The target is a ribbon-helix-helix protein of the CopG family from Actinomycetota, or possibly one domain of it.

Target sequence: MATTRSRRGDRPPSQRRDVGLTVPRWVKAELLDAAAALDRSAGEWVLAAAEEYGRALHDALAEVEVRRRPRVDDATFTALELTPDERDALDDQAVACGLNRSAFVTSVSRLALGEELDAVVAPLVEPG

Starting antibody Fv, numbered sequentially along each chain: VH: EVQLVESGGGLVQPGGSLRLSCAASGFTISGYPMHWVRQAPGKGLEWVASISLRFGVISYADSVKGRFTISADTSKNTAYLQMNSLRAEDTAVYYCARKGRYYSSSSSTYLASGLAYWGQGTLVTVSS VL: DIQMTQSPSSLSASVGDRVTITCRASQSIYSILAWYQQKPGKAPKLLIYSASNLQSGVPSRFSGSRSGTDFTLTISSLQPEDFATYYCQQYIRSPYTFGQGTKVEIK

Here is the predicted structure of the unmutated complex.
Amino acid sequence: MATTRSRRGDRPPSQRRDVGLTVPRWVKAELLDAAAALDRSAGEWVLAAAEEYGRALHDALAEVEVRRRPRVDDATFTALELTPDERDALDDQAVACGLNRSAFVTSVSRLALGEELDAVVAPLVEPG
Amino acid sequence: EVQLVESGGGLVQPGGSLRLSCAASGFTISGYPMHWVRQAPGKGLEWVASISLRFGVISYADSVKGRFTISADTSKNTAYLQMNSLRAEDTAVYYCARKGRYYSSSSSTYLASGLAYWGQGTLVTVSS
Amino acid sequence: DIQMTQSPSSLSASVGDRVTITCRASQSIYSILAWYQQKPGKAPKLLIYSASNLQSGVPSRFSGSRSGTDFTLTISSLQPEDFATYYCQQYIRSPYTFGQGTKVEIK
Repeated sequence: MATTRSRRGDRPPSQRRDVGLTVPRWVKAELLDAAAALDRSAGEWVLAAAEEYGRALHDALAEVEVRRRPRVDDATFTALELTPDERDALDDQAVACGLNRSAFVTSVSRLALGEELDAVVAPLVEPG
Repeated sequence: EVQLVESGGGLVQPGGSLRLSCAASGFTISGYPMHWVRQAPGKGLEWVASISLRFGVISYADSVKGRFTISADTSKNTAYLQMNSLRAEDTAVYYCARKGRYYSSSSSTYLASGLAYWGQGTLVTVSS
Repeated sequence: DIQMTQSPSSLSASVGDRVTITCRASQSIYSILAWYQQKPGKAPKLLIYSASNLQSGVPSRFSGSRSGTDFTLTISSLQPEDFATYYCQQYIRSPYTFGQGTKVEIK
């Protein structure tokens, strides 16, 4: 009874669903720590990162040739608790950047974790 | 206008503790990562710690990890550096700093620059 | 961690001389490098960001350049007020390491 596991919080809308993607293991670890520090879910944290950095990422990639299959070293599964509307909006942003969900979320998360735009964009446009 | 004012420096014995403050004005610290940089007498600059309140991201230099804690109080627009288990080599002028912003035409957005804003510094002397 | 190796550690030059200071990163940082000027008893002042972009209010005699992981700060015609210590810093990701500094002394 004394064990408290704040898995989901208890107050998201009933329509929230787990949305799967993969990100580098270090990205998952750091975003989870950062979200917990704000008392937010990973989904909420990622949505904020996409809101803050999504346009900058989009505009940077519009000027370059985006790699069709960006390399993601040491990737691991991650689930985000999102409503269908939130998932669709996130996926629309990813498509607008020419990225799949995993690459888009990885990119905006690295920006929110403090990496500079050029460092985040480089692996997306260089030959593998 | 952006201003940063450090306070809380002084003389302390090895093993002691001290808390530094960085009062910010001209911006809200919730929107910009705050940095601490130190400089031992006659020596170069050493980055110490940073905090991003917007995303809950905290980082430390290895030399201070486990002994120093960076934090902030948004109601006072002030960042803090709690220094515990102080050593003689922690003797330094401690600066708080913030990155600047510049407009990037290639990404059509504002990006971070280097540390454009610095406080005057506060001296910490650790001596027996 | 990314190490920044700065050279020379000090130099002496005359007013009007062209001064060059170099900084080498231990791994790629793209152009995510800043240069600072610091005078005794004062906080550092940002001169150059993104390797070559001049910070607002900095005289045009200062310039920065990059070749791979080698970065250069140039003062085209040294002035008496340029007597200071200069630092490079990578700011790509934490820990945001500085070079050890270059002290420029006026002869």

Every structure and effect on binding described here is a computed estimate, and none has been measured.

The heavy-chain G56D/A112G change is predicted to hurt binding severely. In the starting design, heavy-chain Gly56 in CDR-H2 lies lightly against target Ala34, Ala37 and Leu38, while heavy-chain Ala112 in CDR-H3 grazes target Glu116. The mutant has no reliable pose. A carboxylate may be poorly tolerated beside that nonpolar patch, but the effects of the two mutations cannot be separated.

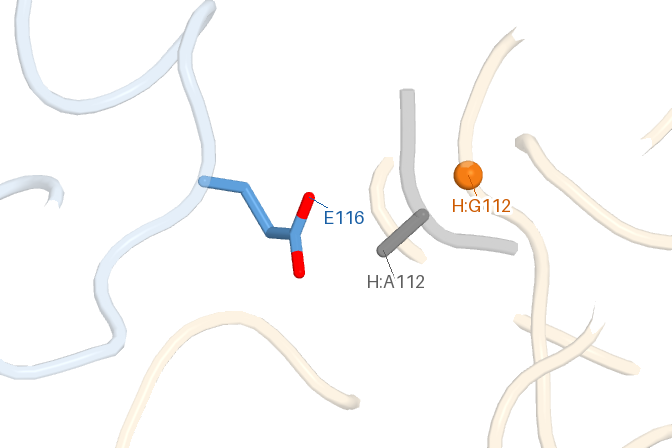
Heavy-chain A112G near target Glu116, with the mutant laid onto the earlier pose, the old side chain in gray, the new in orange and target residues in blue. Dashes in these pictures mark polar contacts in a single prediction; the description keeps to bonds found in a majority of the models.

Heavy-chain L53F with light-chain I32M is, in a word, worse, and by a wide predicted margin. Heavy-chain Leu53 only brushes target Leu38, whereas light-chain Ile32 in CDR-L1 rests against target Glu116 and Ala119. Both replacements stay hydrophobic but reach farther, and the complex can no longer be modelled with confidence. Crowding at either site is possible. The starting design remains the current lead.

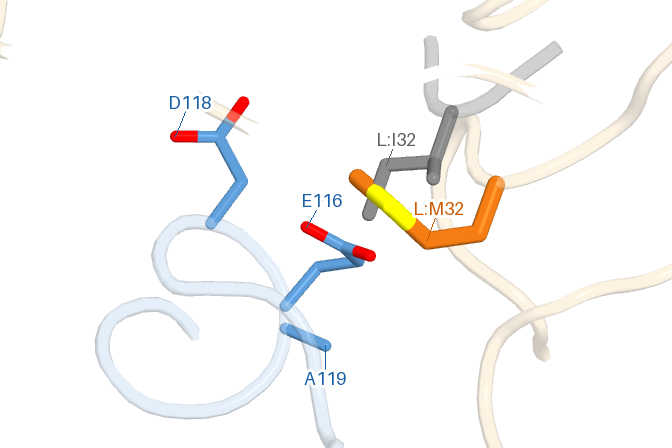
Light-chain I32M beside target Glu116, Asp118 and Ala119.

For the light-chain N53R mutant, the predicted strength of binding grows. Neither asparagine nor arginine at this CDR-L2 position keeps a steady contact with the target, although light-chain Ile32 now also packs against target Asp118. Added positive charge may suit an acidic target at a distance, but the contacts offer no direct explanation. This mutant becomes the current lead.

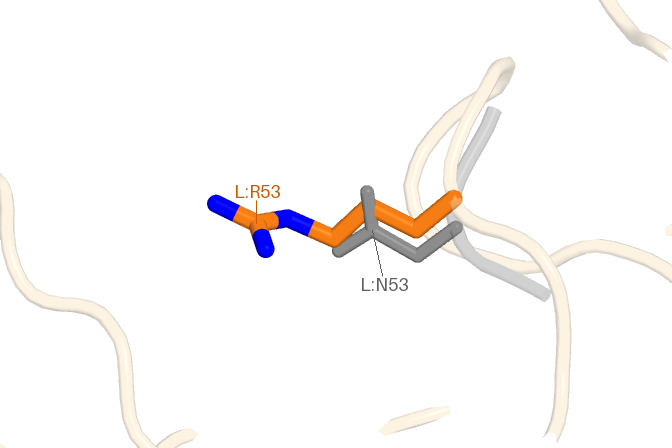
Light-chain N53R, with no target residue close enough to be drawn.

Light-chain I32L brings a decline in predicted affinity from the current lead. Isoleucine lies against target Glu116, Asp118 and Ala119, and leucine keeps only Glu116. The two side chains are isomers, so shape is the likely issue: moving the branch outward seems to fit this site poorly. Isoleucine stays.

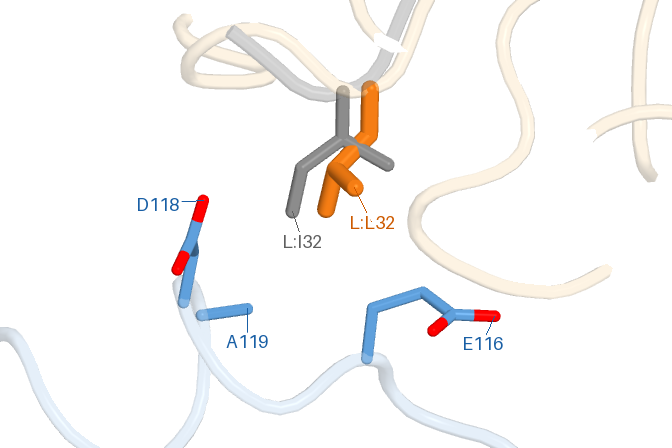
Light-chain I32L beside target Glu116, Asp118 and Ala119.

The light-chain I32S change is expected to help binding. Serine gives up the packing of isoleucine and only skims target Glu116 and Asp118. Elsewhere, light-chain Tyr30 gains packing against target Asp118, and heavy-chain Arg54 against target Glu52. Arg54 also loses an unfavorable approach to target Arg40, but the leucine mutant does so too, which makes that an insufficient explanation. A small polar residue plausibly lets its neighbors settle against the acidic surface. I32S joins N53R in the current lead.

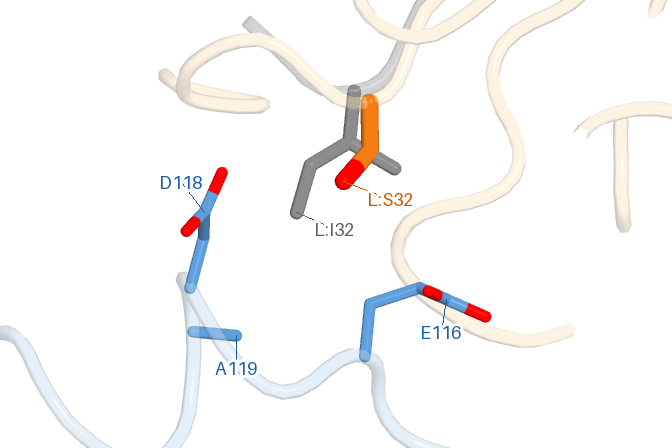
Light-chain I32S beside target Glu116, Asp118 and Ala119.

The prediction for heavy-chain F55Y/K99W can be summed up as much worse. In the current lead, heavy-chain Phe55 nestles among target Trp45, Ala48, Ala49, Glu52, Tyr53 and Ala112, and its backbone hydrogen-bonds to Trp45. Heavy-chain Lys99 forms a salt bridge with target Glu116. The mutant yields no dependable pose. Tyrosine brings a hydroxyl to a largely nonpolar pocket, and tryptophan cannot form the salt bridge, so either mutation could be responsible.

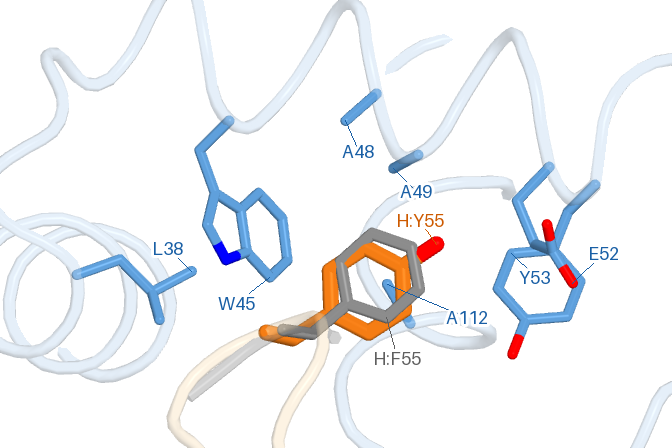
Heavy-chain F55Y laid onto the earlier pose, among target Leu38, Trp45, Ala48, Ala49, Glu52, Tyr53 and Ala112.

For the heavy-chain F55S/G114T mutant, computed binding strength shrinks sharply. The antibody adopts a different pose, in which heavy-chain Ser55 has left the pocket and makes only glancing contact with target Arg110, Glu115 and Ala119. Heavy-chain position 114 has no steady target contact as glycine or threonine. Loss of the aromatic anchor is the likelier cause, though threonine could also distort CDR-H3. The current lead is unchanged.

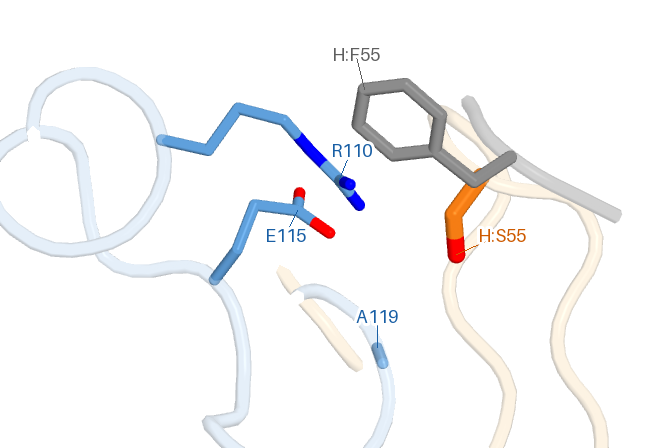
Heavy-chain F55S near target Arg110, Glu115 and Ala119, with the earlier binder laid onto the new pose.

Heavy-chain S52N with light-chain S31N gives an improvement in predicted affinity over the current lead. Heavy-chain Ser52 has no steady contact, while the longer asparagine just reaches target Tyr53 and Ala112. Light-chain residue 31 lightly touches target Asp118 both before and after. Light-chain Arg93 also recovers a salt bridge to target Glu115 seen in the starting design, at the price of lying near the like-charged target Arg110. Neither mutation can be credited alone, and both are carried forward.

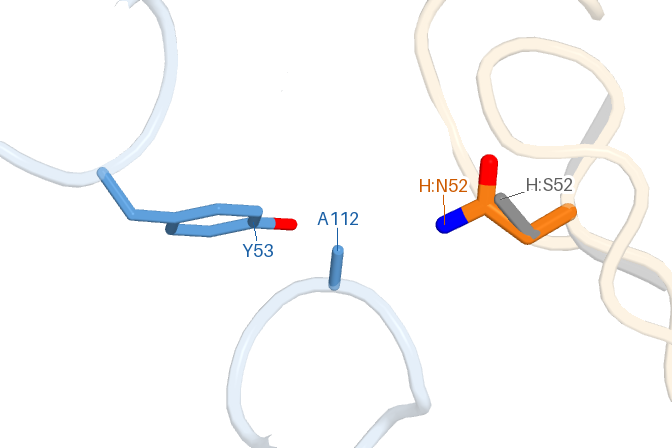
Heavy-chain S52N beside target Tyr53 and Ala112.

The heavy-chain V57W and light-chain Y96M changes together are predicted to hurt binding greatly. Tryptophan keeps the packing of valine against target Leu113 and adds a hydrogen bond to the backbone of target Ala112. Methionine, however, lacks the hydroxyl of light-chain Tyr96, and the hydrogen bond to the backbone of target Gly114 disappears. So does the backbone-to-backbone bond between light-chain Ile92 and target Glu116. The weakened hold on this target loop may outweigh the new bond, although the bulk of tryptophan could contribute. Neither mutation is kept.

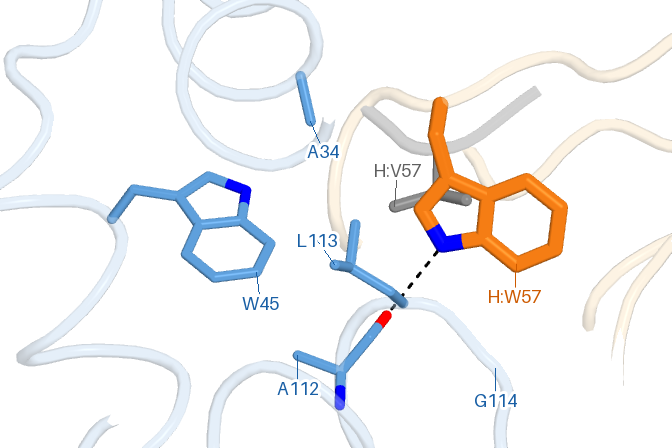
Heavy-chain V57W among target Ala34, Trp45, Ala112, Leu113 and Gly114.

In short, heavy-chain R54H/G56L is far worse in the prediction. Heavy-chain Arg54 packs against target Glu52 and forms a salt bridge with it. Histidine, shorter and mostly uncharged, merely grazes target Leu38, Arg40 and Glu52. Leucine turns the light contact of heavy-chain Gly56 into packing against target Ala37 and Leu38, yet the pair is still rejected. The lost salt bridge and the replaced glycine are both plausible causes.

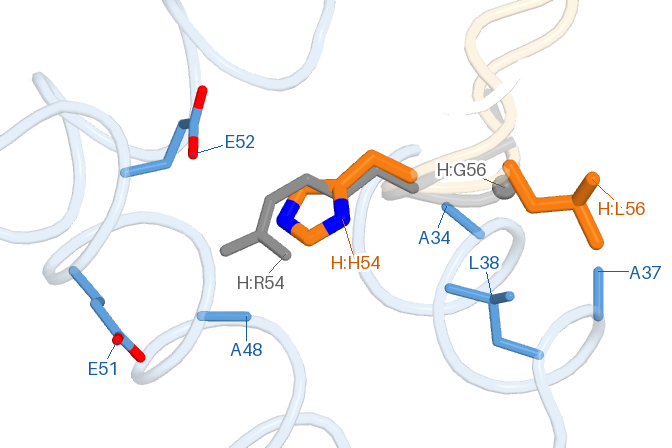
Heavy-chain R54H/G56L near target Ala34, Ala37, Leu38, Ala48, Glu51 and Glu52.

For the heavy-chain G56Y mutant, modelled binding strength falls. Tyrosine packs against target Ala37 and Leu38, and heavy-chain Arg54 gains a salt bridge with target Glu51, so the contacts do not account for the decline. With the aspartate and leucine mutants, this suggests that CDR-H2 benefits from the backbone freedom or small size of glycine, which stays in the current lead.

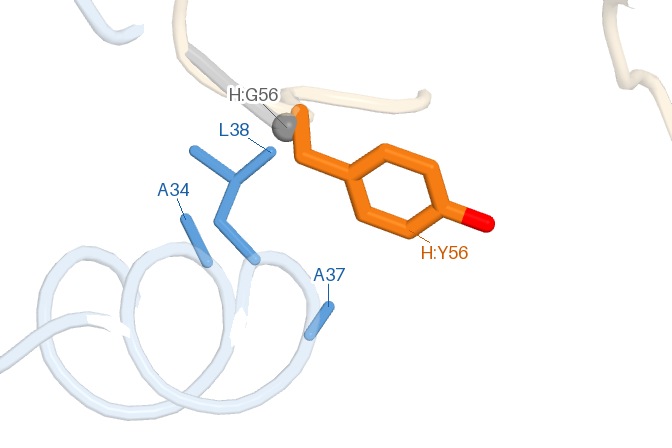
Heavy-chain G56Y beside target Ala34, Ala37 and Leu38.

With heavy-chain L53R/S107E, predicted affinity declines from the current lead. Arginine, like the leucine it replaces, makes only marginal contact with target Leu38. In CDR-H3, heavy-chain Ser107 lies lightly against target Asp59, Ala60 and Leu117, whereas glutamate brings a negative charge close to target Asp118. Repulsion is a reasonable explanation, though a cost from the arginine cannot be excluded. Both mutations are dropped.

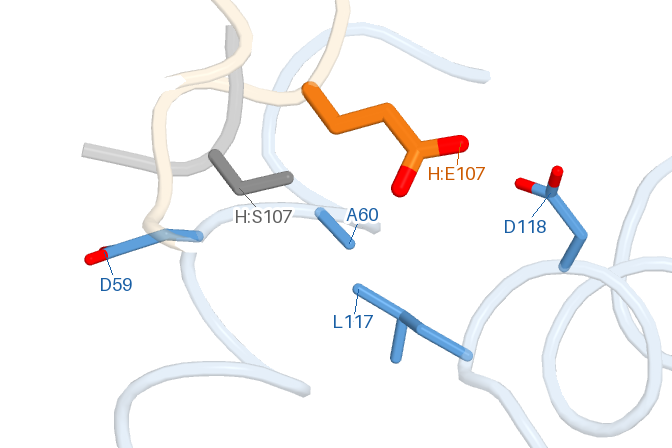
Heavy-chain S107E near target Asp59, Ala60, Leu117 and Asp118.

The light-chain S32M change is expected to weaken binding considerably. Serine now only brushes target Glu116, while methionine packs against both Glu116 and Asp118. Its neighbors pay for this: light-chain Tyr30 loses its packing against target Asp118, and light-chain Ile92 loses its backbone hydrogen bond to target Glu116. Light-chain Arg93 is no longer close to target Arg110, but that relief does not compensate. A long side chain appears to wedge the surfaces apart, consistent with serine faring best among the residues tried here.

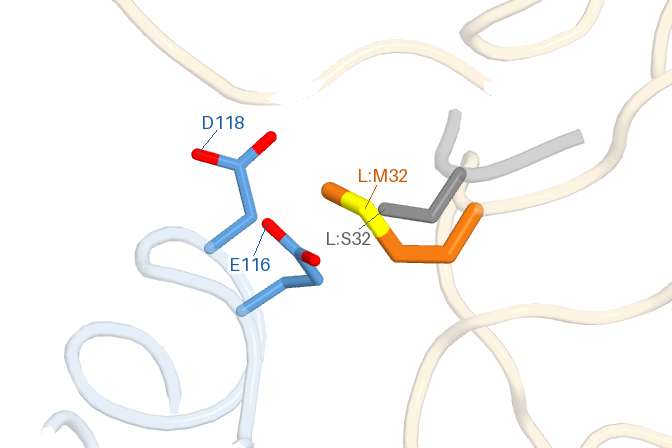
Light-chain S32M beside target Glu116 and Asp118.

The one-word prediction for heavy-chain S105G/L115F is better. Neither CDR-H3 position contacts the target steadily, before or after. Yet heavy-chain Ser107 now hydrogen-bonds to target Asp59, as does heavy-chain Ser108 through both its backbone and its side chain. The mutations probably act indirectly, reshaping or supporting the loop so that its serines meet the carboxylate, though their separate shares are unknown. Both enter the current lead.

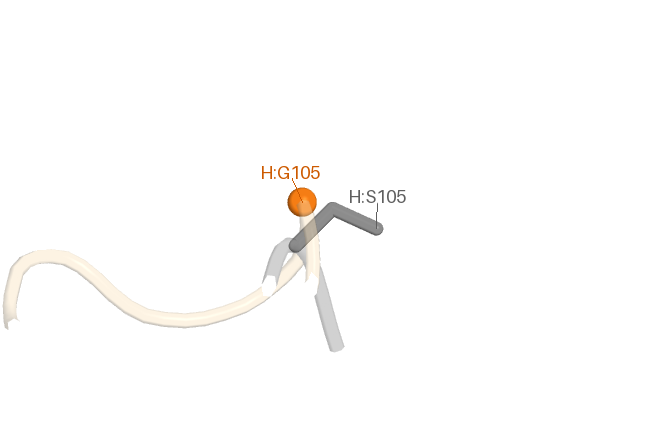
Heavy-chain S105G, with no target residue close enough to be drawn.

This last mutant is the best design overall, with a confidently modelled interface and predicted binding far better than at the start. It carries heavy-chain S52N/S105G/L115F and light-chain S31N/I32S/N53R.

Final sequence: VH: EVQLVESGGGLVQPGGSLRLSCAASGFTISGYPMHWVRQAPGKGLEWVASINLRFGVISYADSVKGRFTISADTSKNTAYLQMNSLRAEDTAVYYCARKGRYYSGSSSTYLASGFAYWGQGTLVTVSS VL: DIQMTQSPSSLSASVGDRVTITCRASQSIYNSLAWYQQKPGKAPKLLIYSASRLQSGVPSRFSGSRSGTDFTLTISSLQPEDFATYYCQQYIRSPYTFGQGTKVEIK

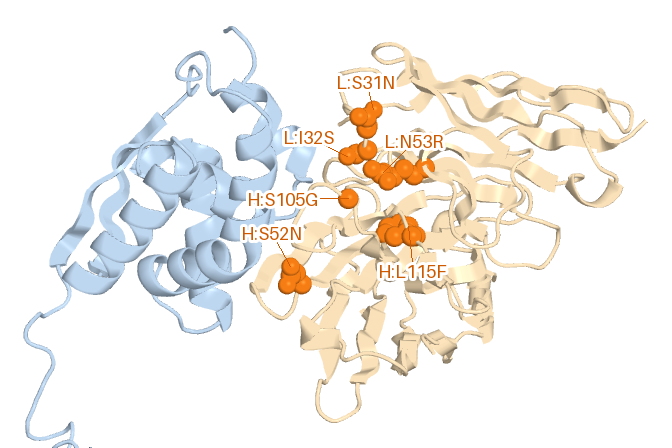
The whole final complex, with the target in pale blue, the binder in pale orange and side chains that differ from the start as orange spheres.

For this target, the predictions favor an aromatic anchor bordered by polar contacts. Heavy-chain Phe55 fills the helical pocket around target Trp45 and Tyr53, and the hydrophobic heavy-chain Val57 covers target Leu113. Positive side chains meet the target's glutamates: heavy-chain Arg54 pairs with Glu52, heavy-chain Lys99 with Glu116, and light-chain Arg93 with Glu115. Small hydroxyl-bearing residues at heavy-chain positions 107 and 108 suit target Asp59, with heavy-chain Thr109 resting against target Ala56.

Along the target stretch from Gly114 to Ala122, the favored designs combine packing by light-chain Tyr30, Tyr91 and Ile92 with hydrogen bonds from light-chain Tyr96 and the backbones of light-chain Asn31 and Ile92. That close approach appears to work best with a small residue at light-chain position 32, and CDR-H2 with glycine at heavy-chain position 56. The predictions argue against bulk at either site, even when it adds local packing. Less conclusively, since these changes came in pairs, they also discourage replacing the phenylalanine anchor, giving up the salt bridges or the hydroxyl of light-chain Tyr96, and placing negative charge near target Asp118.